The most distinctive residue of this site is a tyrosine in a short helical stretch, just after a charged run of arginine, lysine and glutamate. It belongs to a DUF2591 domain-containing protein, the target here for an antibody Fv.

Target sequence: MKTSELTGAALDWAVAKCEGYTGLHKIAGRMPHEPQLGIYPPRKEYGVMDLSELSYSTDWAQGGPIIEREGIELLCENIGVRWVAIPQKGPEWRGSTPLIAAMRCYVASKLGDEVEIPTELGGQA

Starting Fv: VH: EVQLVESGGGLIQPGGSLRLSCVVSGFDFDEDAISWIRQAPGKGLEWVSVIIFGSIIYYADSVKGRFTISRDSSQNTLYLQMNSLRAEDTAVYYCARYDDDDDAWGQGTLVTVSS VL: DIQMTQSPSPLSASVGDRVTITCQASQDIGDWFNWYQQKPGKAPKLLIHDATTLQAGVPSRFSGSGSGTDFTFTISSLQPEDIATYYCQQGFRWPFTFGGGTKVEIK

All structures and binding effects below come from computer modelling, not measurement. Antibody residues carry H: for heavy or L: for light, target residues have no prefix, and numbering runs sequentially along each chain. Each mutant is made from and compared with the working design, the best so far. Initially that is the starting Fv, which has no reliable modelled pose.

## Mutant 1: H:31, H:56 and L:93

With serine in place of H:Glu31, tyrosine in place of H:Ile56 and lysine in place of L:Arg93, the predicted effect is negative. These mutations remove a charge, enlarge a hydrophobic side chain and exchange one base for another. Neither design docks convincingly, so contacts cannot explain the result.

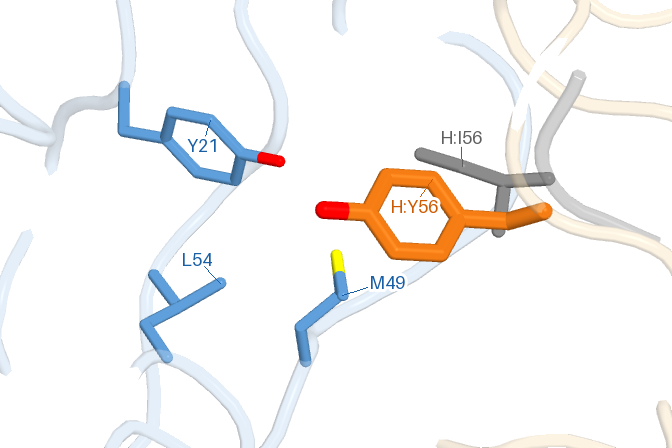
Tyrosine in place of H:Ile56 near Tyr21, Met49 and Leu54, with the old binder overlaid on the new pose (in close-ups, old side chains are gray, new ones orange and target residues blue). Only one of the repeated predictions is pictured each time, with dashes for its possible hydrogen bonds; the text counts only contacts that most of the models share.

## Mutant 2: H:55

Leucine in place of H:Ser55 is predicted to destabilize the complex. A small polar residue in CDR-H2 becomes larger and greasier, but the pose remains too uncertain to suggest why that matters.

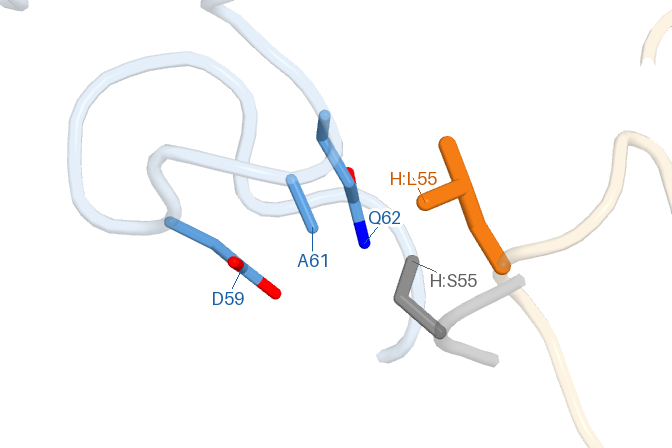
Leucine in place of H:Ser55, with Asp59, Ala61 and Gln62.

## Mutant 3: H:58

Glutamate in place of H:Tyr58 has a negative predicted effect. CDR-H2 trades an aromatic ring for a charge, again without trustworthy contacts to interpret.

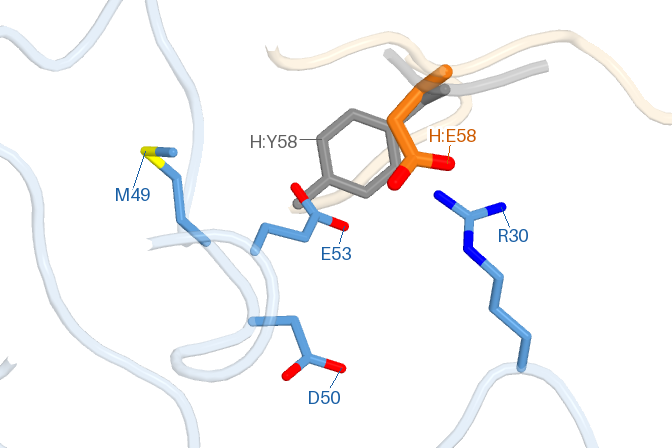
Glutamate in place of H:Tyr58, with Arg30, Met49, Asp50 and Glu53.

## Mutant 4: H:56, H:99 and L:50

Together, arginine in place of H:Ile56, glutamate in place of H:Asp99 and leucine in place of L:Asp50 are predicted to destabilize the complex. Three loops change and the pose stays unresolved, so the cause is unknown.

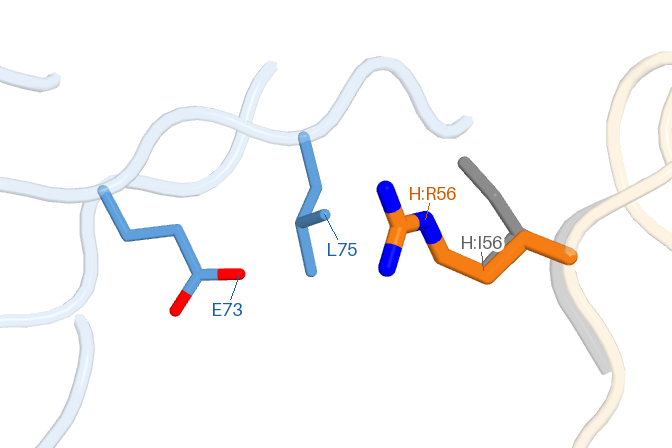
Arginine in place of H:Ile56 near Glu73 and Leu75, with the old binder overlaid on the new pose.

## Mutant 5: H:98, L:31 and L:96

For asparagine in place of H:Tyr98, asparagine in place of L:Asp31 and leucine in place of L:Phe96, the predicted effect is negative. Two rings and a charge disappear, and no dependable pose emerges. The starting Fv remains the working design.

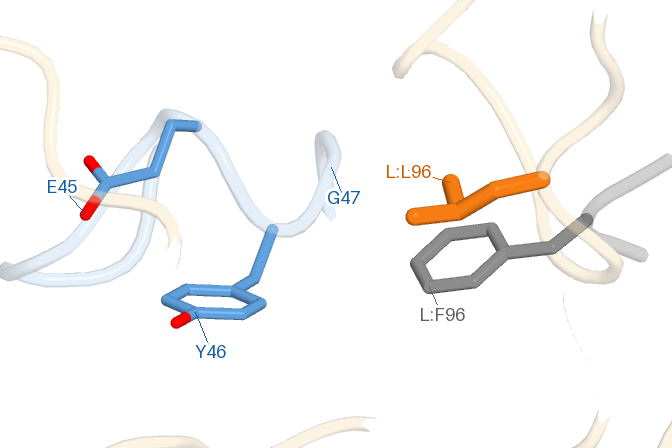
Leucine in place of L:Phe96, with Glu45, Tyr46 and Gly47.

## Mutant 6: H:53

Isoleucine in place of H:Phe53 is predicted to stabilize the complex. A credible pose now appears, with this CDR-H2 residue resting against Tyr46. A compact, branched side chain may fit beside the tyrosine more easily than a second ring does. This mutant becomes the working design.

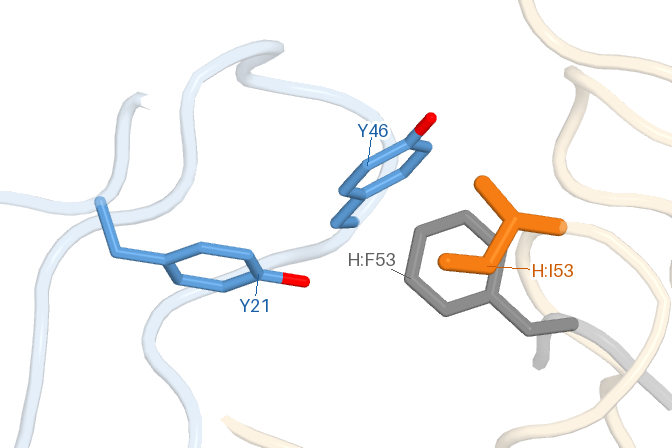
Isoleucine in place of H:Phe53, with Tyr21 and Tyr46.

## Mutant 7: L:91

With leucine in place of L:Gly91, the predicted effect is strongly negative. The CDR-L3 glycine only grazes Lys44 and Gly47, yet the mutant loses its defined pose. There may be no room for leucine, or the loop may need glycine's backbone flexibility.

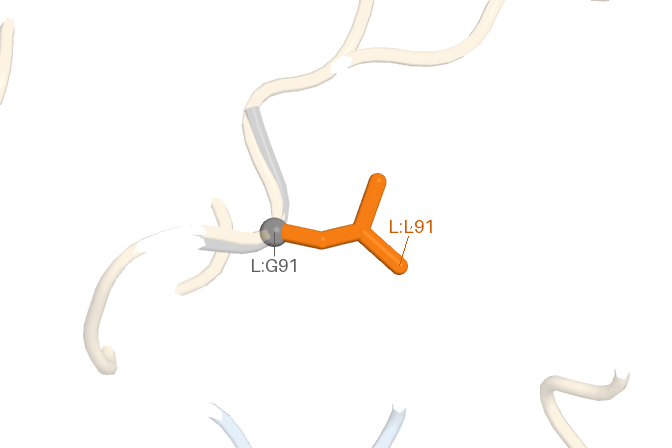
Leucine in place of L:Gly91, with no target residue near enough to draw.

## Mutant 8: H:55, H:58 and L:96

Combining leucine in place of H:Ser55, phenylalanine in place of H:Tyr58 and arginine in place of L:Phe96 is predicted to destabilize the complex. The original residues touch Ala61, Glu53 and Gly47, respectively, whereas the mutant cannot be placed reliably. The leucine was unfavorable alone in mutant 2, but the missing hydroxyl or added charge could also contribute.

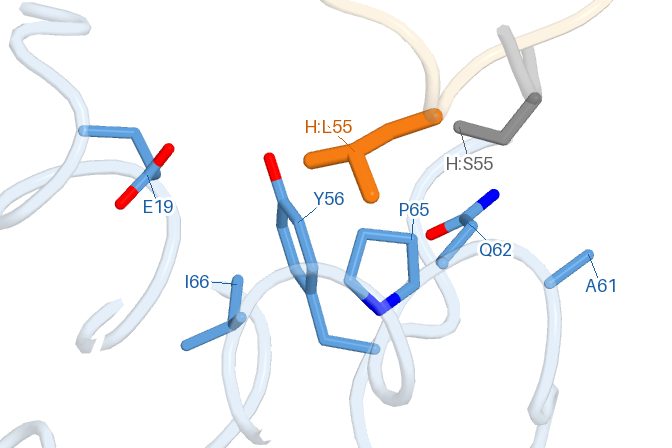
Leucine in place of H:Ser55, with surrounding residues including Tyr56, Ala61, Gln62 and Pro65.

## Mutant 9: H:53, H:55 and L:93

The predicted effect of valine in place of H:Ile53, glycine in place of H:Ser55 and tryptophan in place of L:Arg93 is negative. Valine still meets Tyr46, while glycine gives up the contact with Ala61. L:Arg93 lies against Ile27, hydrogen-bonds to the Ala28 backbone and forms a salt bridge with Asp50. Tryptophan spreads across Ile27, Gln36, Val48, Met49 and Asp50 without those polar bonds. Broader packing may not repay their loss, though the three mutations cannot be separated.

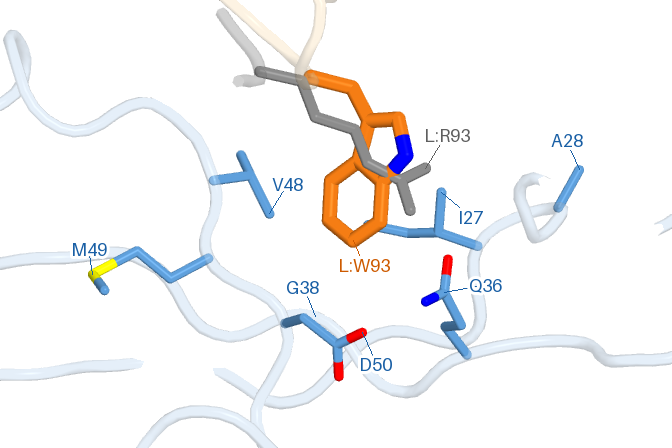
Tryptophan in place of L:Arg93, with residues including Ile27, Ala28, Val48 and Asp50.

## Mutant 10: H:56

Lysine in place of H:Ile56 is predicted to destabilize the complex greatly. Isoleucine nestles against Met49 and Gln62, and with lysine the pose becomes uncertain. A charged amine is probably a poor substitute for branched hydrocarbon beside the methionine.

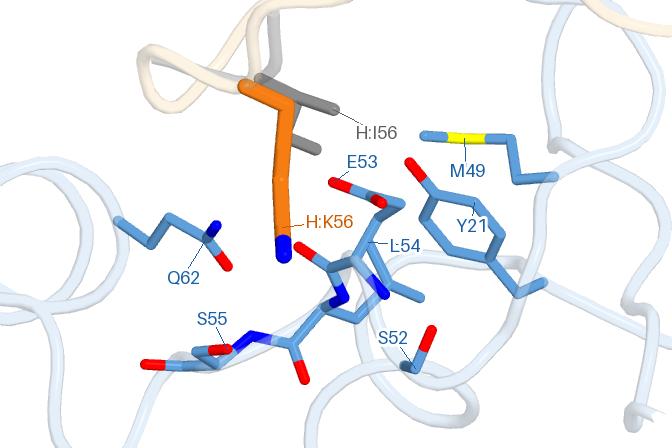
Lysine in place of H:Ile56, overlaid on the earlier pose, near Met49, Glu53, Leu54 and Gln62.

## Mutant 11: H:33, H:52 and L:92

Valine in place of H:Ala33, glutamate in place of H:Ile52 and tryptophan in place of L:Phe92 have a strongly negative predicted effect. Beforehand, H:Ala33 touches Glu45 and Tyr46, H:Ile52 touches Tyr46, and L:Phe92 lies against Val48, sharing a backbone hydrogen bond with it. Afterwards no clear pose remains. Crowding or a charge beside Tyr46 could each be responsible.

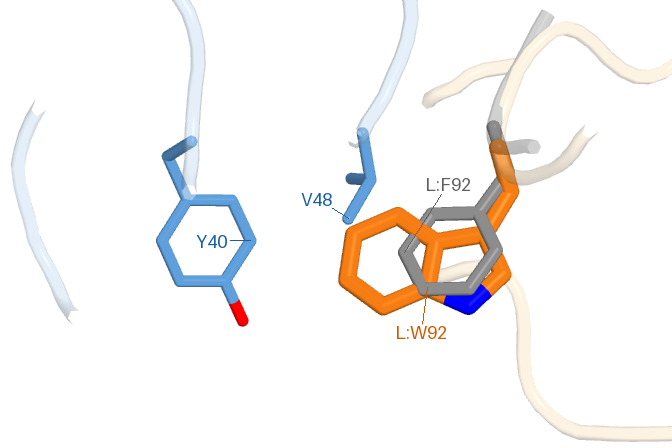
Tryptophan in place of L:Phe92, overlaid on the earlier pose, with Tyr40 and Val48.

## Mutant 12: H:99, L:92 and L:96

With glycine in place of H:Asp99, valine in place of L:Phe92 and leucine in place of L:Phe96, the complex is predicted to be much less stable. The aspartate pairs with Arg43, although it also sits near the like charge of Glu45. The phenylalanines cover Val48 and Gly47. The mutant no longer docks convincingly, perhaps because smaller side chains leave gaps or the salt bridge is missed.

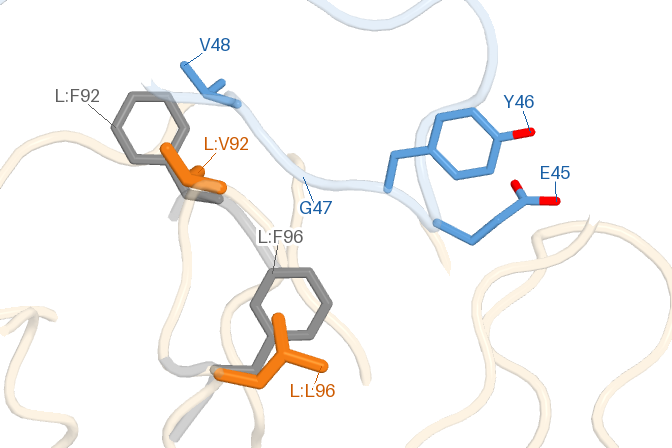
Valine in place of L:Phe92 and leucine in place of L:Phe96, overlaid on the earlier pose, beside Glu45, Tyr46, Gly47 and Val48.

## Mutant 13: H:97, H:99 and H:100

Glutamine in place of H:Arg97, asparagine in place of H:Asp99 and arginine in place of H:Asp100 give a positive predicted effect. Glutamine removes a positive charge near Arg43. Asparagine only brushes Arg43 and Glu45, surrendering a salt bridge but also a likely repulsion. Where H:Asp100 had no lasting contact, arginine lies along Lys44 and Glu45, making a salt bridge and a backbone hydrogen bond with the latter.

Elsewhere, H:Asp32 no longer sits close to Glu45 and H:Ile52 reaches Met49, while L:Arg93 loses its bond to Ala28. Better charge matching across CDR-H3 is a plausible explanation, though no single mutation earns the credit. All three enter the working design.

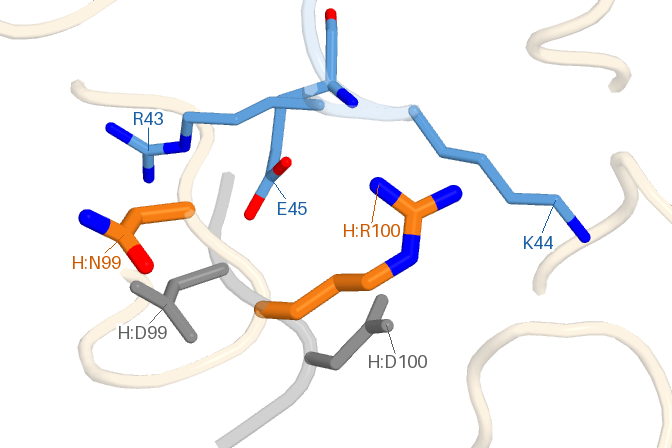
Arginine in place of H:Asp100 and asparagine in place of H:Asp99, with Arg43, Lys44 and Glu45.

## Mutant 14: H:55, H:100 and L:31

The predicted effect is sharply negative for histidine in place of H:Ser55, glutamate in place of H:Arg100 and glutamine in place of L:Asp31. Histidine merely skims Ala61 and Pro65, where serine sat against Ala61. Glutamate forms a salt bridge with Lys44, but arginine's bonds to Glu45 vanish, as does the bridge from L:Asp31 to Lys44. H:Asp32 also returns close to Glu45. One new ion pair apparently cannot offset these combined changes.

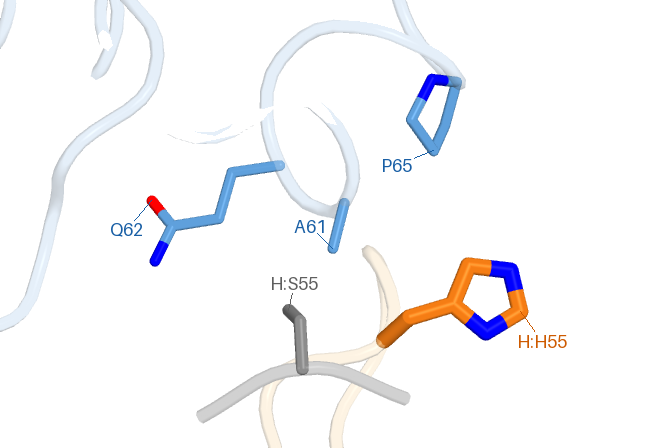
Histidine in place of H:Ser55, with Ala61, Gln62 and Pro65.

## Mutant 15: H:54

Phenylalanine in place of H:Gly54 is predicted to stabilize the complex substantially. Glycine makes no consistent contact, whereas the ring settles against Leu54, Tyr56 and Gln62, probably covering a largely nonpolar patch that was unused.

Other contacts adjust. H:Ile56 shifts from Met49 toward Glu53, H:Tyr58 hydrogen-bonds to Arg30, and H:Glu31 trades a backbone hydrogen bond with Arg43 for a salt bridge. H:Arg100 loses its backbone bond to Glu45. The phenylalanine joins the working design.

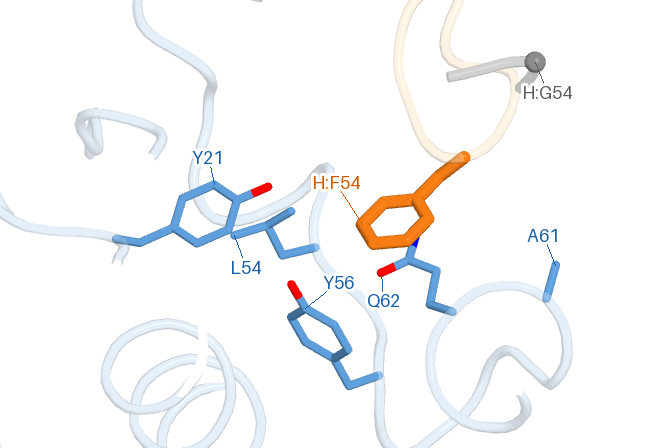
Phenylalanine in place of H:Gly54 near Tyr21, Leu54, Tyr56, Ala61 and Gln62, with the old binder overlaid on the new pose.

## Mutant 16: H:100

With methionine in place of H:Arg100, the predicted effect is essentially neutral. Arginine by now just rests against Lys44. Methionine instead contacts Glu45 and makes a backbone hydrogen bond with it, while H:Glu31 loses its bridge to Arg43. A positive charge therefore seems dispensable here in this setting. The working design keeps arginine.

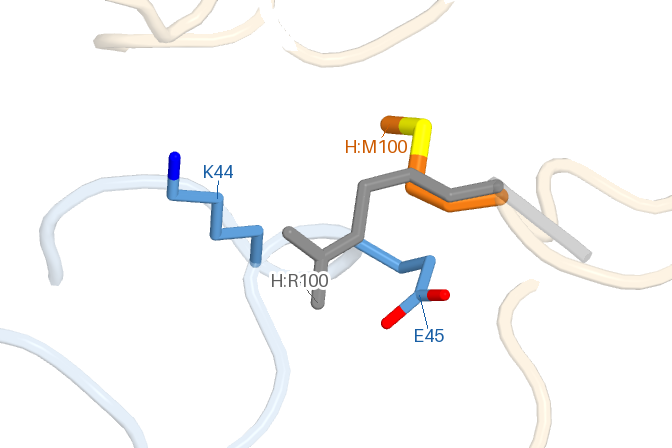
Methionine in place of H:Arg100, with Lys44 and Glu45.

## What the predictions favor

The best design overall is mutant 15, with a confidently modelled interface and far better predicted binding than the start. It carries H:Ile53, H:Phe54, H:Gln97, H:Asn99 and H:Arg100, and its light chain is unchanged.

Final Fv: VH: EVQLVESGGGLIQPGGSLRLSCVVSGFDFDEDAISWIRQAPGKGLEWVSVIIIFSIIYYADSVKGRFTISRDSSQNTLYLQMNSLRAEDTAVYYCAQYNRDDDAWGQGTLVTVSS VL: DIQMTQSPSPLSASVGDRVTITCQASQDIGDWFNWYQQKPGKAPKLLIHDATTLQAGVPSRFSGSGSGTDFTFTISSLQPEDIATYYCQQGFRWPFTFGGGTKVEIK

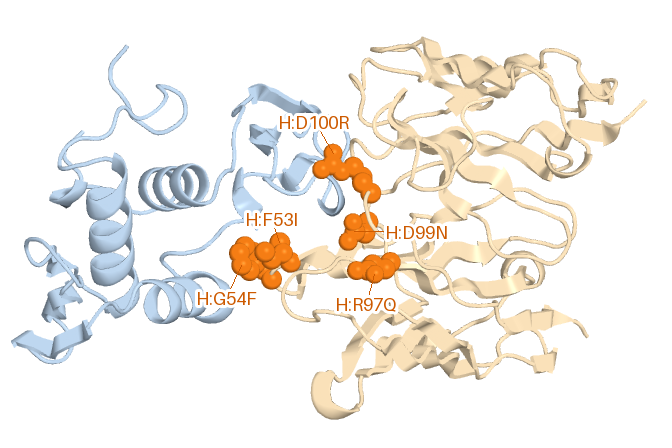
The final complex, with the target pale blue, the binder pale orange and side chains that differ from the start as orange spheres.

The predictions favor a hydrophobic CDR-H2: branched aliphatic side chains at H:52 and H:53 against Tyr46, and an aromatic ring at H:54 against Leu54, Tyr56 and Gln62. Single mutations support H:Ile53 and H:Phe54 directly, and favor keeping H:Ser55, H:Ile56, L:Gly91 and H:Tyr58, which hydrogen-bonds to Arg30 and Glu53.

Other preferences rest on modelled contacts and combined mutations. Acids meet the target's bases, with H:Glu31 and H:Asp32 at Arg43, and L:Asp31 and L:Asp50 at Lys44. The rings of L:Trp32, L:Phe92 and L:Phe96 cover Gly47 and Val48, L:Trp94 bonds to the Tyr46 backbone, and L:Arg93 pairs with Asp50. Near Glu45, the models favor a less acidic CDR-H3, with either arginine or methionine at H:100.

The predictions argue against bulk at L:91 or H:55, lysine at H:56, glutamate at H:58, and giving up established salt bridges without a good replacement.